Editing a minibinder against adenine phosphoribosyltransferase

The target is adenine phosphoribosyltransferase.

Target sequence: MTASTKDILATAIRSIPDYPKPGIIFRDITTLLGDAAAFRLAVDELVKPYEGLGVDKIAGMEARGFILGGAMAHQLSAGFVPIRKKGKLPYRTVSMAYALEYGTDEMEIHVDAVKPGEKVILCDDLIATGGTAVGAVKLLRQIGAEVVSACFVIDLPDLGGRKALEALGVEVRTLAEFSGH

Starting binder: QSSAERAKKLLKAIIAFYKRLGLKAPDREIAYLYLGLKNAPLEELPEIARKFIKLDPDIRKEFEEAAKKRGISEEEVEELVREFVEAVKEVRSQ

Backbone model:
């Protein structure tokens, strides 16, 4: 990814003070999603490392991972797998409890979302502490997926999520990072 | 200390705050609060903490249910906010 491309994407990710809540400086990909040129560029850059690798599925995490992952799957001629909180998918599902930073929650996918051995890329808009992404990787592997990579638009490297996924043997790719400052 | 080490300490303070309020601590919401607190002016921290509880419909709903169940008073909430703010200040001063 070129320096000009990085600058375009970083500029499209707006810092919004007091959103969604007072006192928060939100790194907002909504402005990127609404800008046709920035959105195309982001999806193209997410797709580029995976072209020609025989990716079978893109698994997207609710809800912004659906937007990004759906576009990636279309460009790669891959299938799309939604990952949602338990109780939201119709039909037969497999679910897994995953640790929150305090407490637990559950996520689910369809029992037939992948065939054993299929190559799957995990996708979401942001990786922070990695708890949700680690849970998703474990769930996909439980139903037989080969999860070799995960991709995100935003990395918050001080929070350790990249390292948590890399410890599972998952390569992590990101388009922009916000650290220190 | 490294920025990663300060980030971990700040996350622990935020998680402890959620825990004492009786709230689940999802990684995305913890990350959002972390981003808001790491560079906010120190004089704004009490207001940020109070508004975070009061203005988020999901947190407010969970808090009201936990408060009813656990009997948490407004005085206890103010004490938790003060303790949290002091913990954040301590981490940021290192």
């Amino acid at each position: 990814m070129t320096a000009s491309t990085k600058d375009i994407l970083a500029t499209a990710i707006r810092s919004i003070p007091d959103y969604p809540k007072p006192g928060i400086i939100f790194r907002d990909i909504t402005t990127l999603l609404g800008d046709a040129a920035a959105f195309r560029l982001a999806v193209d850059e997410l797709v580029k490392p995976y072209e020609g690798l025989g990716v079978d599925k893109i698994a997207g995490m609710e809800a912004r991972g659906f937007i990004l992952g759906g576009a990636m799957a279309h460009q790669l001629s891959a299938g799309f797998v939604p990952i949602r909180k338990k109780g939201k998918l119709p039909y037969r599902t497999v679910s897994m409890a995953y640790a929150l930073e305090y407490g637990t929650d559950e996520m689910e996918i369809h029992v037939d979302a992948v065939k054993p051995g299929e190559k799957v890329i995990l996708c979401d808009d942001l990786i922070a502490t990695g708890g949700t992404a680690v849970g998703a990787v474990k769930l996909l592997r439980q139903i037989g997926a080969e999860v070799v990579s995960a991709c995100f638009v935003i990395d918050l490297p001080d929070l350790g999520g990249r390292k948590a996924l890399e410890a599972l043997g998952v390569e992590v790719r990101t388009l922009a990072e916000f650290s220190g400052h | 200390q490294s920025s990663a080490e300060r980030a971990k300490k700040l996350l622990k303070a935020i998680i402890a705050f959620y825990k004492r309020l009786g709230l689940k601590a999802p990684d995305r919401e913890i990350a959002y609060l972390y981003l808001g607190l790491k560079n906010a002016p120190l004089e704004e921290l009490p207001e940020i903490a109070r508004k975070f509880i009061k203005l988020d419909p999901d947190i407010r709903k969970e808090f009201e249910e936990a408060a009813k169940k656990r009997g948490i008073s407004e005085e206890e909430v103010e004490e938790l906010v003060r303790e949290f703010v002091e913990a954040v200040k301590e981490v940021r001063s290192q």

All structures and changes in binding described here come from computation, not experiment.

1. The first design gives the binder threonine in place of Ile15, lysine in place of Glu44 and tryptophan in place of Lys51. Ile15 rests on the target's Glu101 and Lys51 on its Pro22, while Glu44 has no lasting contact. The design ranks better and becomes the incumbent. Thr15 adds the target's Tyr102, Lys44 meets its Gly23, and Trp51 lies against its Pro20. Aromatic rings pair well with proline, which may contribute.

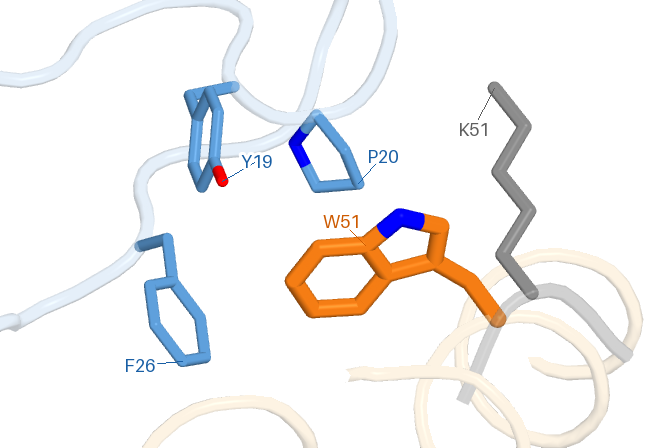
Tryptophan in place of Lys51 near the target's Tyr19, Pro20 and Phe26, with the old side chain gray, the new orange and target residues blue. These views use one predicted model apiece and draw its polar contacts as dashes; the text follows the consensus of the predictions, so the two can differ.

2. Aspartate goes in place of Pro26, glycine in place of Ala31 and glutamate in place of Asn39. The old residues respectively graze the target's Leu100, pack against its Leu126 and hydrogen-bond to its His181. Predicted binding is far better, and all three edits carry forward. Glu39 forms a salt bridge with the target's Arg27, a plausible source of the gain, while Asp26 and Gly31 make only light contact.

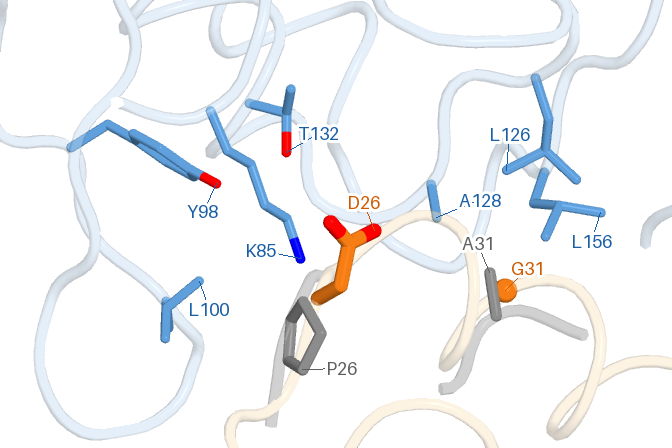
Glycine in place of Ala31 and aspartate in place of Pro26, near the target's Leu100, Leu126 and Ala128.

3. This design has valine in place of Leu23, methionine in place of Leu35 and valine in place of Ile48. Leu23's backbone hydrogen-bonds to the target's Tyr102, Leu35 packs against its Arg27, Leu156 and Phe178, and Ile48 brushes its Ile24. The ranking is essentially unchanged, so the incumbent stays. Val23 loses the hydrogen bond, but Met35 keeps leucine's partners and adds the target's Ile154, suggesting that either hydrophobic side chain fits.

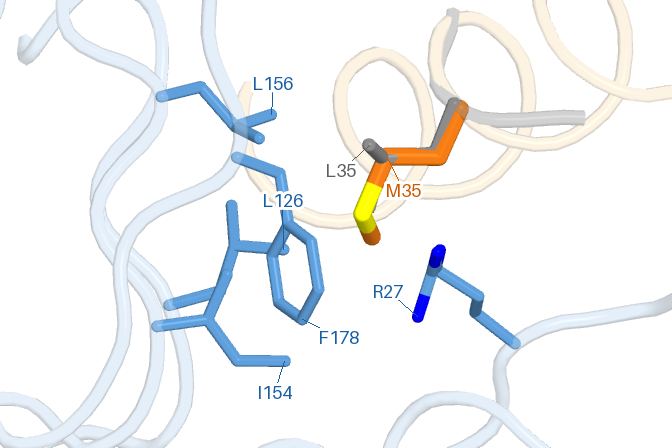
Methionine in place of Leu35, beside the target's Ile154, Leu156 and Phe178.

4. Next come leucine in place of Ala7, serine in place of Lys19 and glutamate in place of Leu35. Ala7 touches the target's Asp158, Lys19 its Tyr102, and Leu35 the patch around its Phe178. The design ranks far worse, and the modelled binder finds no reliable placement. Burying a charge in that largely hydrophobic patch is one likely cost.

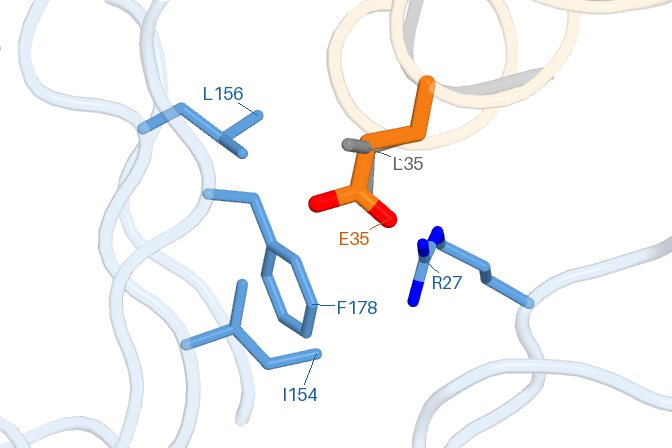
Glutamate in place of Leu35, overlaid on the earlier pose beside the target's Leu156 and Phe178.

5. The edits are proline in place of Lys19, serine in place of Asp26 and leucine in place of Lys44. Lys19 leans on the target's Tyr102, Asp26 skims its Tyr98, Leu100 and Thr132, and Lys44 meets its Gly23. Together they are expected to reduce affinity. Leu44 reaches the target's Lys21 and Ile24, but the binder's Asp27 loses hydrogen bonds to the target's Gly131 and Thr132. Proline may also strain the first helix.

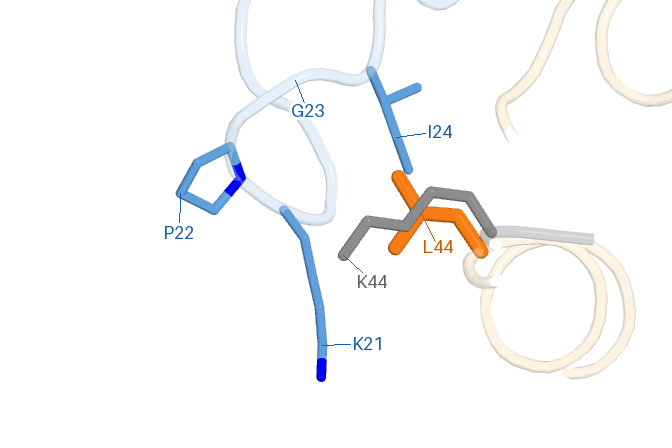
Leucine in place of Lys44, beside the target's Lys21 and Ile24.

6. Glutamate goes in place of Ala4, isoleucine in place of Leu23 and arginine in place of Asp27. Ala4 grazes the target's Asp158, Leu23 bonds to its Tyr102, and Asp27 hydrogen-bonds to the backbone of its Gly130, Gly131 and Thr132. The design is predicted to bind far worse. Arg27 on the binder finds other partners but loses those bonds, probably because the backbone amides there favor a small anion. Glu4 also sits near the like-charged Asp158.

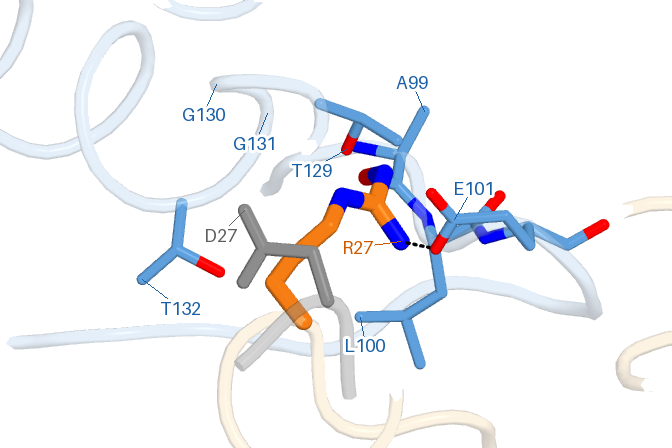
Arginine in place of Asp27, near the target's Glu101 and Thr129 to Thr132.

7. Here the binder takes asparagine in place of Lys24, phenylalanine in place of Ala25 and isoleucine in place of Gly31. Lys24 packs against the target's Leu100, Ala25 brushes the same loop, and Gly31 lies near its Leu126, Ala128 and Leu156. The ranking is far worse, with no dependable model of the complex. Two small residues become bulky, so crowding is a reasonable guess.

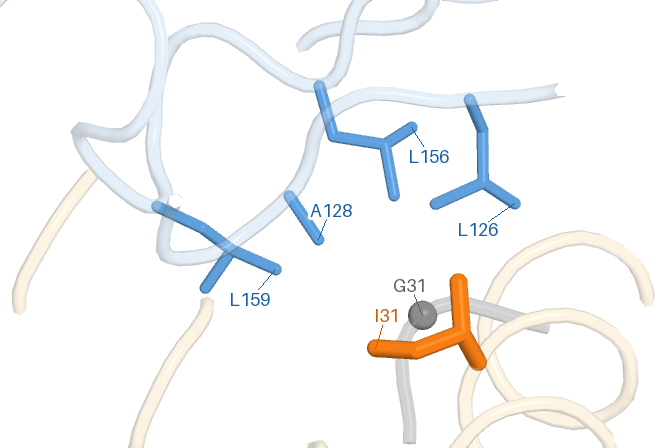
Isoleucine in place of Gly31, near the target's Leu126, Ala128 and Leu156.

8. This design uses phenylalanine in place of Gly22, tyrosine in place of Asp26 and isoleucine in place of Phe52. Gly22 skims the target's Tyr102, Asp26 lies near its Tyr98, and Phe52 rests on its Phe26. It is predicted to bind far worse, and its position on the target is uncertain. Large rings may not suit the binder's loop, and an aromatic pairing is removed.

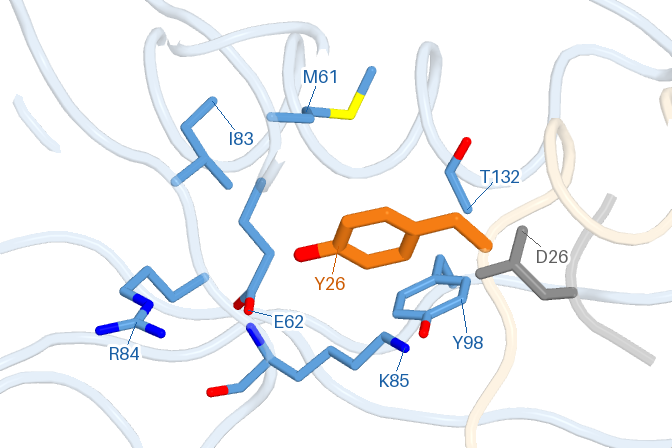
Tyrosine in place of Asp26, near the target's Lys85, Tyr98 and Thr132.

9. Glutamate goes in place of Arg28, isoleucine in place of Tyr32 and leucine in place of Glu39. These positions hold, respectively, a salt bridge to the target's Asp124, a hydrogen bond to its Asp125 with surrounding packing, and a salt bridge to its Arg27. Expected affinity drops sharply. Glu28 pairs with the target's Arg64 but faces both aspartates, which probably repel it. Ile32 touches only the target's Phe26, and Leu39 makes no stable contact.

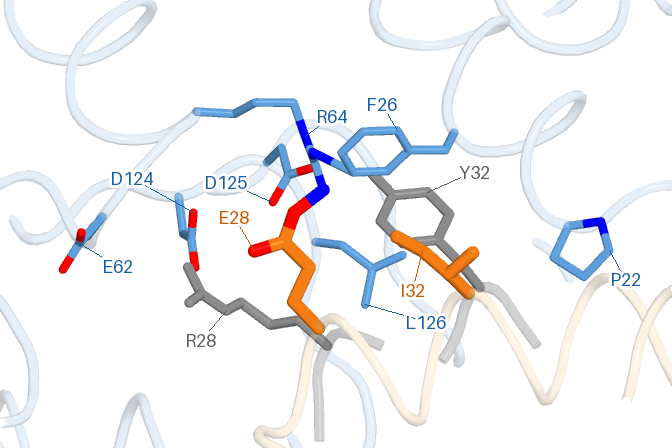
Glutamate in place of Arg28 and isoleucine in place of Tyr32, near the target's Arg64, Asp124 and Asp125.

10. The binder receives phenylalanine in place of Tyr34, tyrosine in place of Lys44 and phenylalanine in place of Glu47. Tyr34 packs against the target's Leu159, Lys44 touches its Gly23, and Glu47 forms a salt bridge with its Lys21. This ranks worse. Phe34 keeps its contact, and the other two rings spread over the target's Pro20 to Phe26 loop, perhaps without repaying the lost salt bridge.

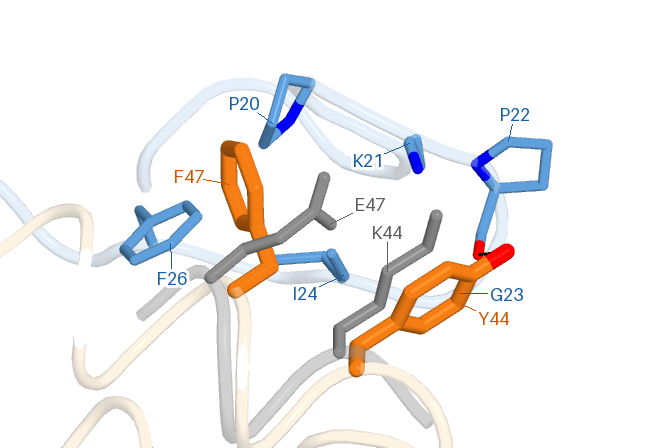
Tyrosine in place of Lys44 and phenylalanine in place of Glu47, along the target's Pro20 to Phe26 loop.

11. Next are serine in place of Ala4, proline in place of Thr15 and methionine in place of Glu39. Ala4 grazes the target's Asp158, Thr15 meets its Glu101 and Tyr102, and Glu39 pairs with its Arg27. The edits are expected to reduce affinity greatly. Pro15 keeps its partners but may distort the helix, and Met39, like leucine before it, gives up the salt bridge.

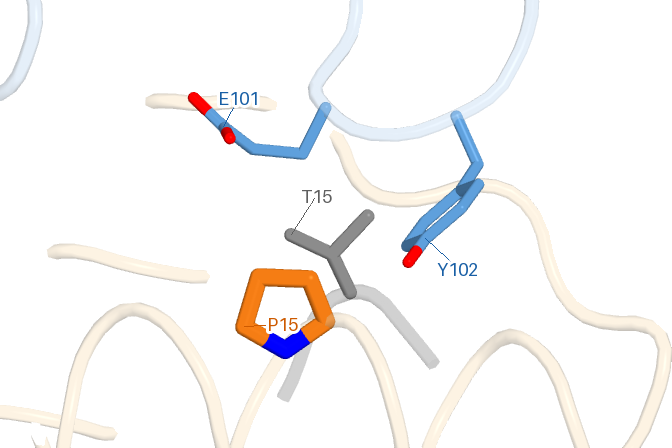
Proline in place of Thr15, beside the target's Glu101 and Tyr102.

12. This design has threonine in place of Ile30, threonine in place of Lys38 and valine in place of Ile48. Ile30 rests on the target's Glu101, Lys38 hydrogen-bonds to its Gly180 backbone, and Ile48 brushes its Ile24. It is predicted to bind better and becomes the incumbent. Both threonines pack against the same partners, while Val48 loses contact. The gain may be indirect: the binder's Tyr18 now reaches the target's Glu101, and its Glu29 pairs with the target's Arg64.

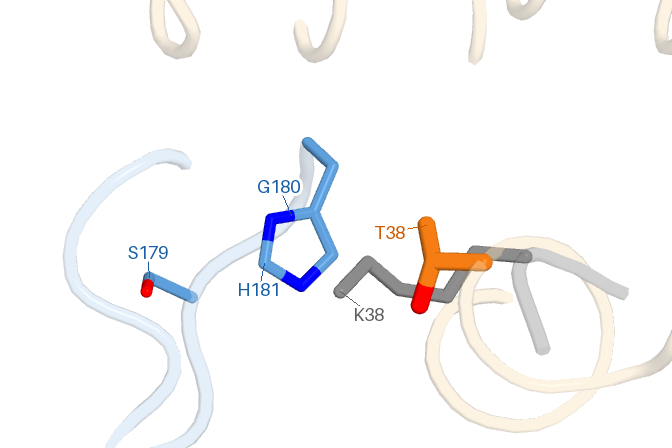
Threonine in place of Lys38, beside the target's Gly180 and His181.

13. Glycine goes in place of Ala7, glutamine in place of Lys8 and lysine in place of Glu62. Only Ala7 has a lasting contact, with the target's Asp158. The design ranks worse. Gln8 hydrogen-bonds to that aspartate's backbone, but Gly7 hardly reaches it, and the binder's Tyr18 leaves the target's Glu101 and Tyr102. Glycine may loosen the first helix.

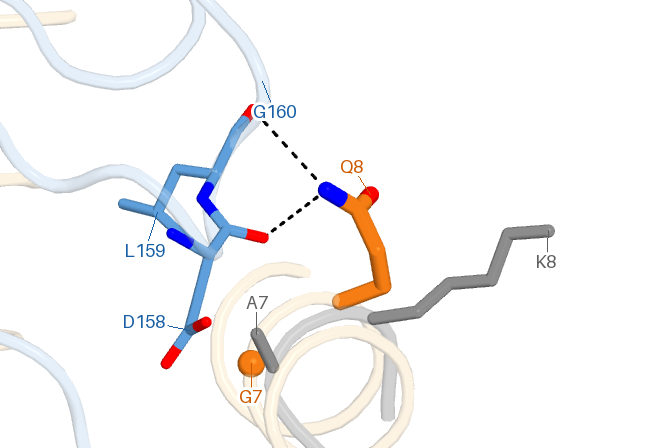
Glycine in place of Ala7 and glutamine in place of Lys8, near the target's Asp158 and Leu159.

14. The binder takes methionine in place of Gln1, histidine in place of Leu45 and lysine in place of Glu62. None of the old residues steadily touches the target. Predicted binding is far worse. The new residues make no stable contact either, and the binder's Tyr18 again loses its partners. The contacts leave the size of the drop unexplained, though His45 might disturb the binder's fold.

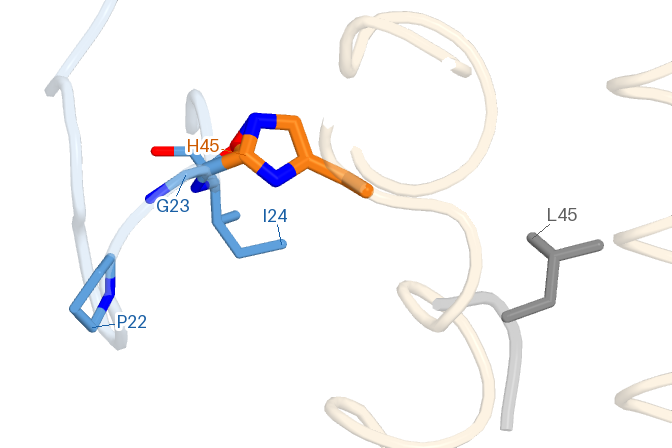
Histidine in place of Leu45, with the old binder overlaid, near the target's Pro22 to Ile24.

15. The edits are valine in place of Ala4, histidine in place of Asp27 and lysine in place of Arg28. Ala4 skims the target's Asp158, Asp27 bonds to its Gly130 to Thr132, and Arg28 pairs with its Asp124. The ranking is worse. Val4 packs against Asp158, and Lys28 bridges the target's Asp124 and Asp125, though near its like-charged Arg64. His27 holds no steady contact, making the missing carboxylate the likeliest cost.

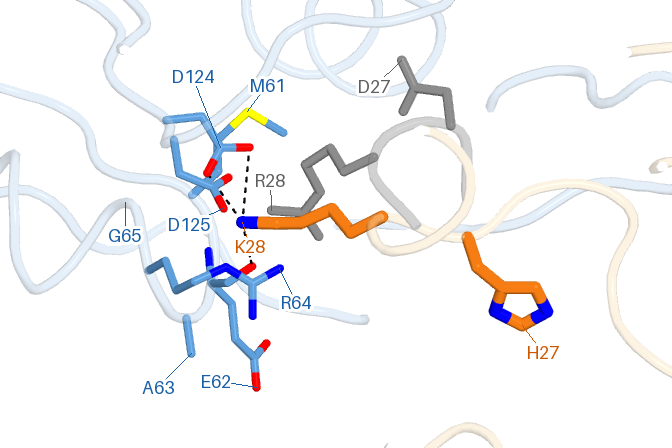
Lysine in place of Arg28 and histidine in place of Asp27, near the target's Arg64, Asp124 and Asp125.

16. Methionine goes in place of Phe17, aspartate in place of Glu29 and lysine in place of Ala67. Only Glu29 engages the target, through a salt bridge with its Arg64. Expected affinity is about the same, and the incumbent stays. The shorter Asp29 loses the bridge, so that pairing may be dispensable, or offset by a new hydrogen bond from the binder's Thr30 to the target's Glu101.

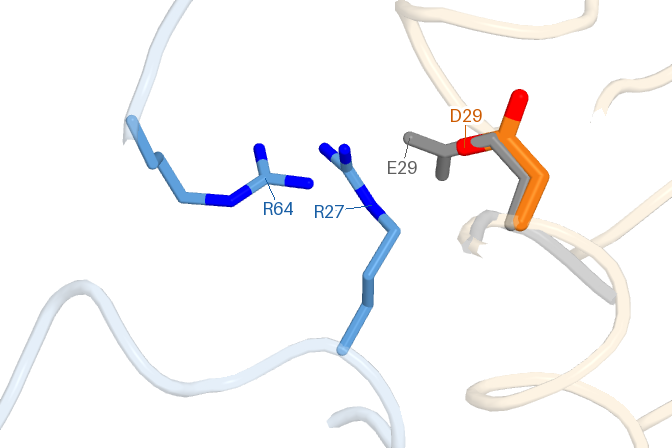
Aspartate in place of Glu29, near the target's Arg27 and Arg64.

Design 12 is the best overall, combining its edits with those of designs 1 and 2. It ranks far better than the start, and its interface is predicted with confidence.

Final binder: QSSAERAKKLLKAITAFYKRLGLKADDRETGYLYLGLTEAPLEKLPEVARWFIKLDPDIRKEFEEAAKKRGISEEEVEELVREFVEAVKEVRSQ

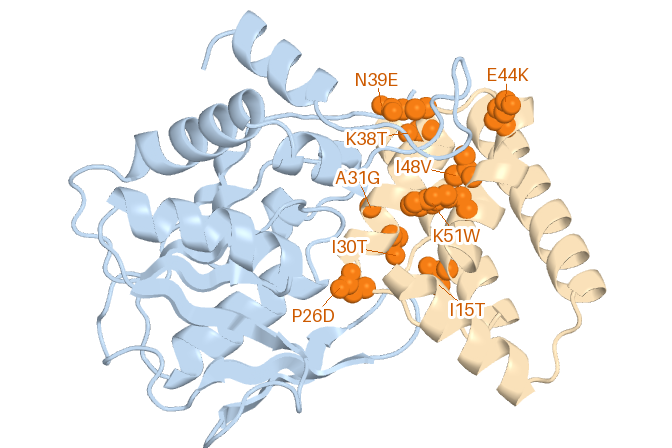
The final complex, with the target pale blue, the binder pale orange and side chains that differ from the start as orange spheres.

Because edits came in groups, each position's role is an inference. The predictions favor an interface centered on the binder's second helix: aspartate at 27 for the target's Gly130 to Thr132 backbone, a positive residue at 28 for its Asp124, and glutamate at 39 for its Arg27. They also favor tyrosine at 32 for the target's Asp125 and Leu126, leucine or methionine at 35 for its Leu156 and Phe178, and a very small residue at 31. On the flanks, the binder's Tyr18 covers the target's Glu101 and Tyr102, and its Trp51 ends up against the target's Phe26. The predictions argue against reversing the charges at binder positions 27 and 28, removing the charge at 39 or adding one at 35, putting bulky rings in the loop before the second helix, and placing proline in the first helix.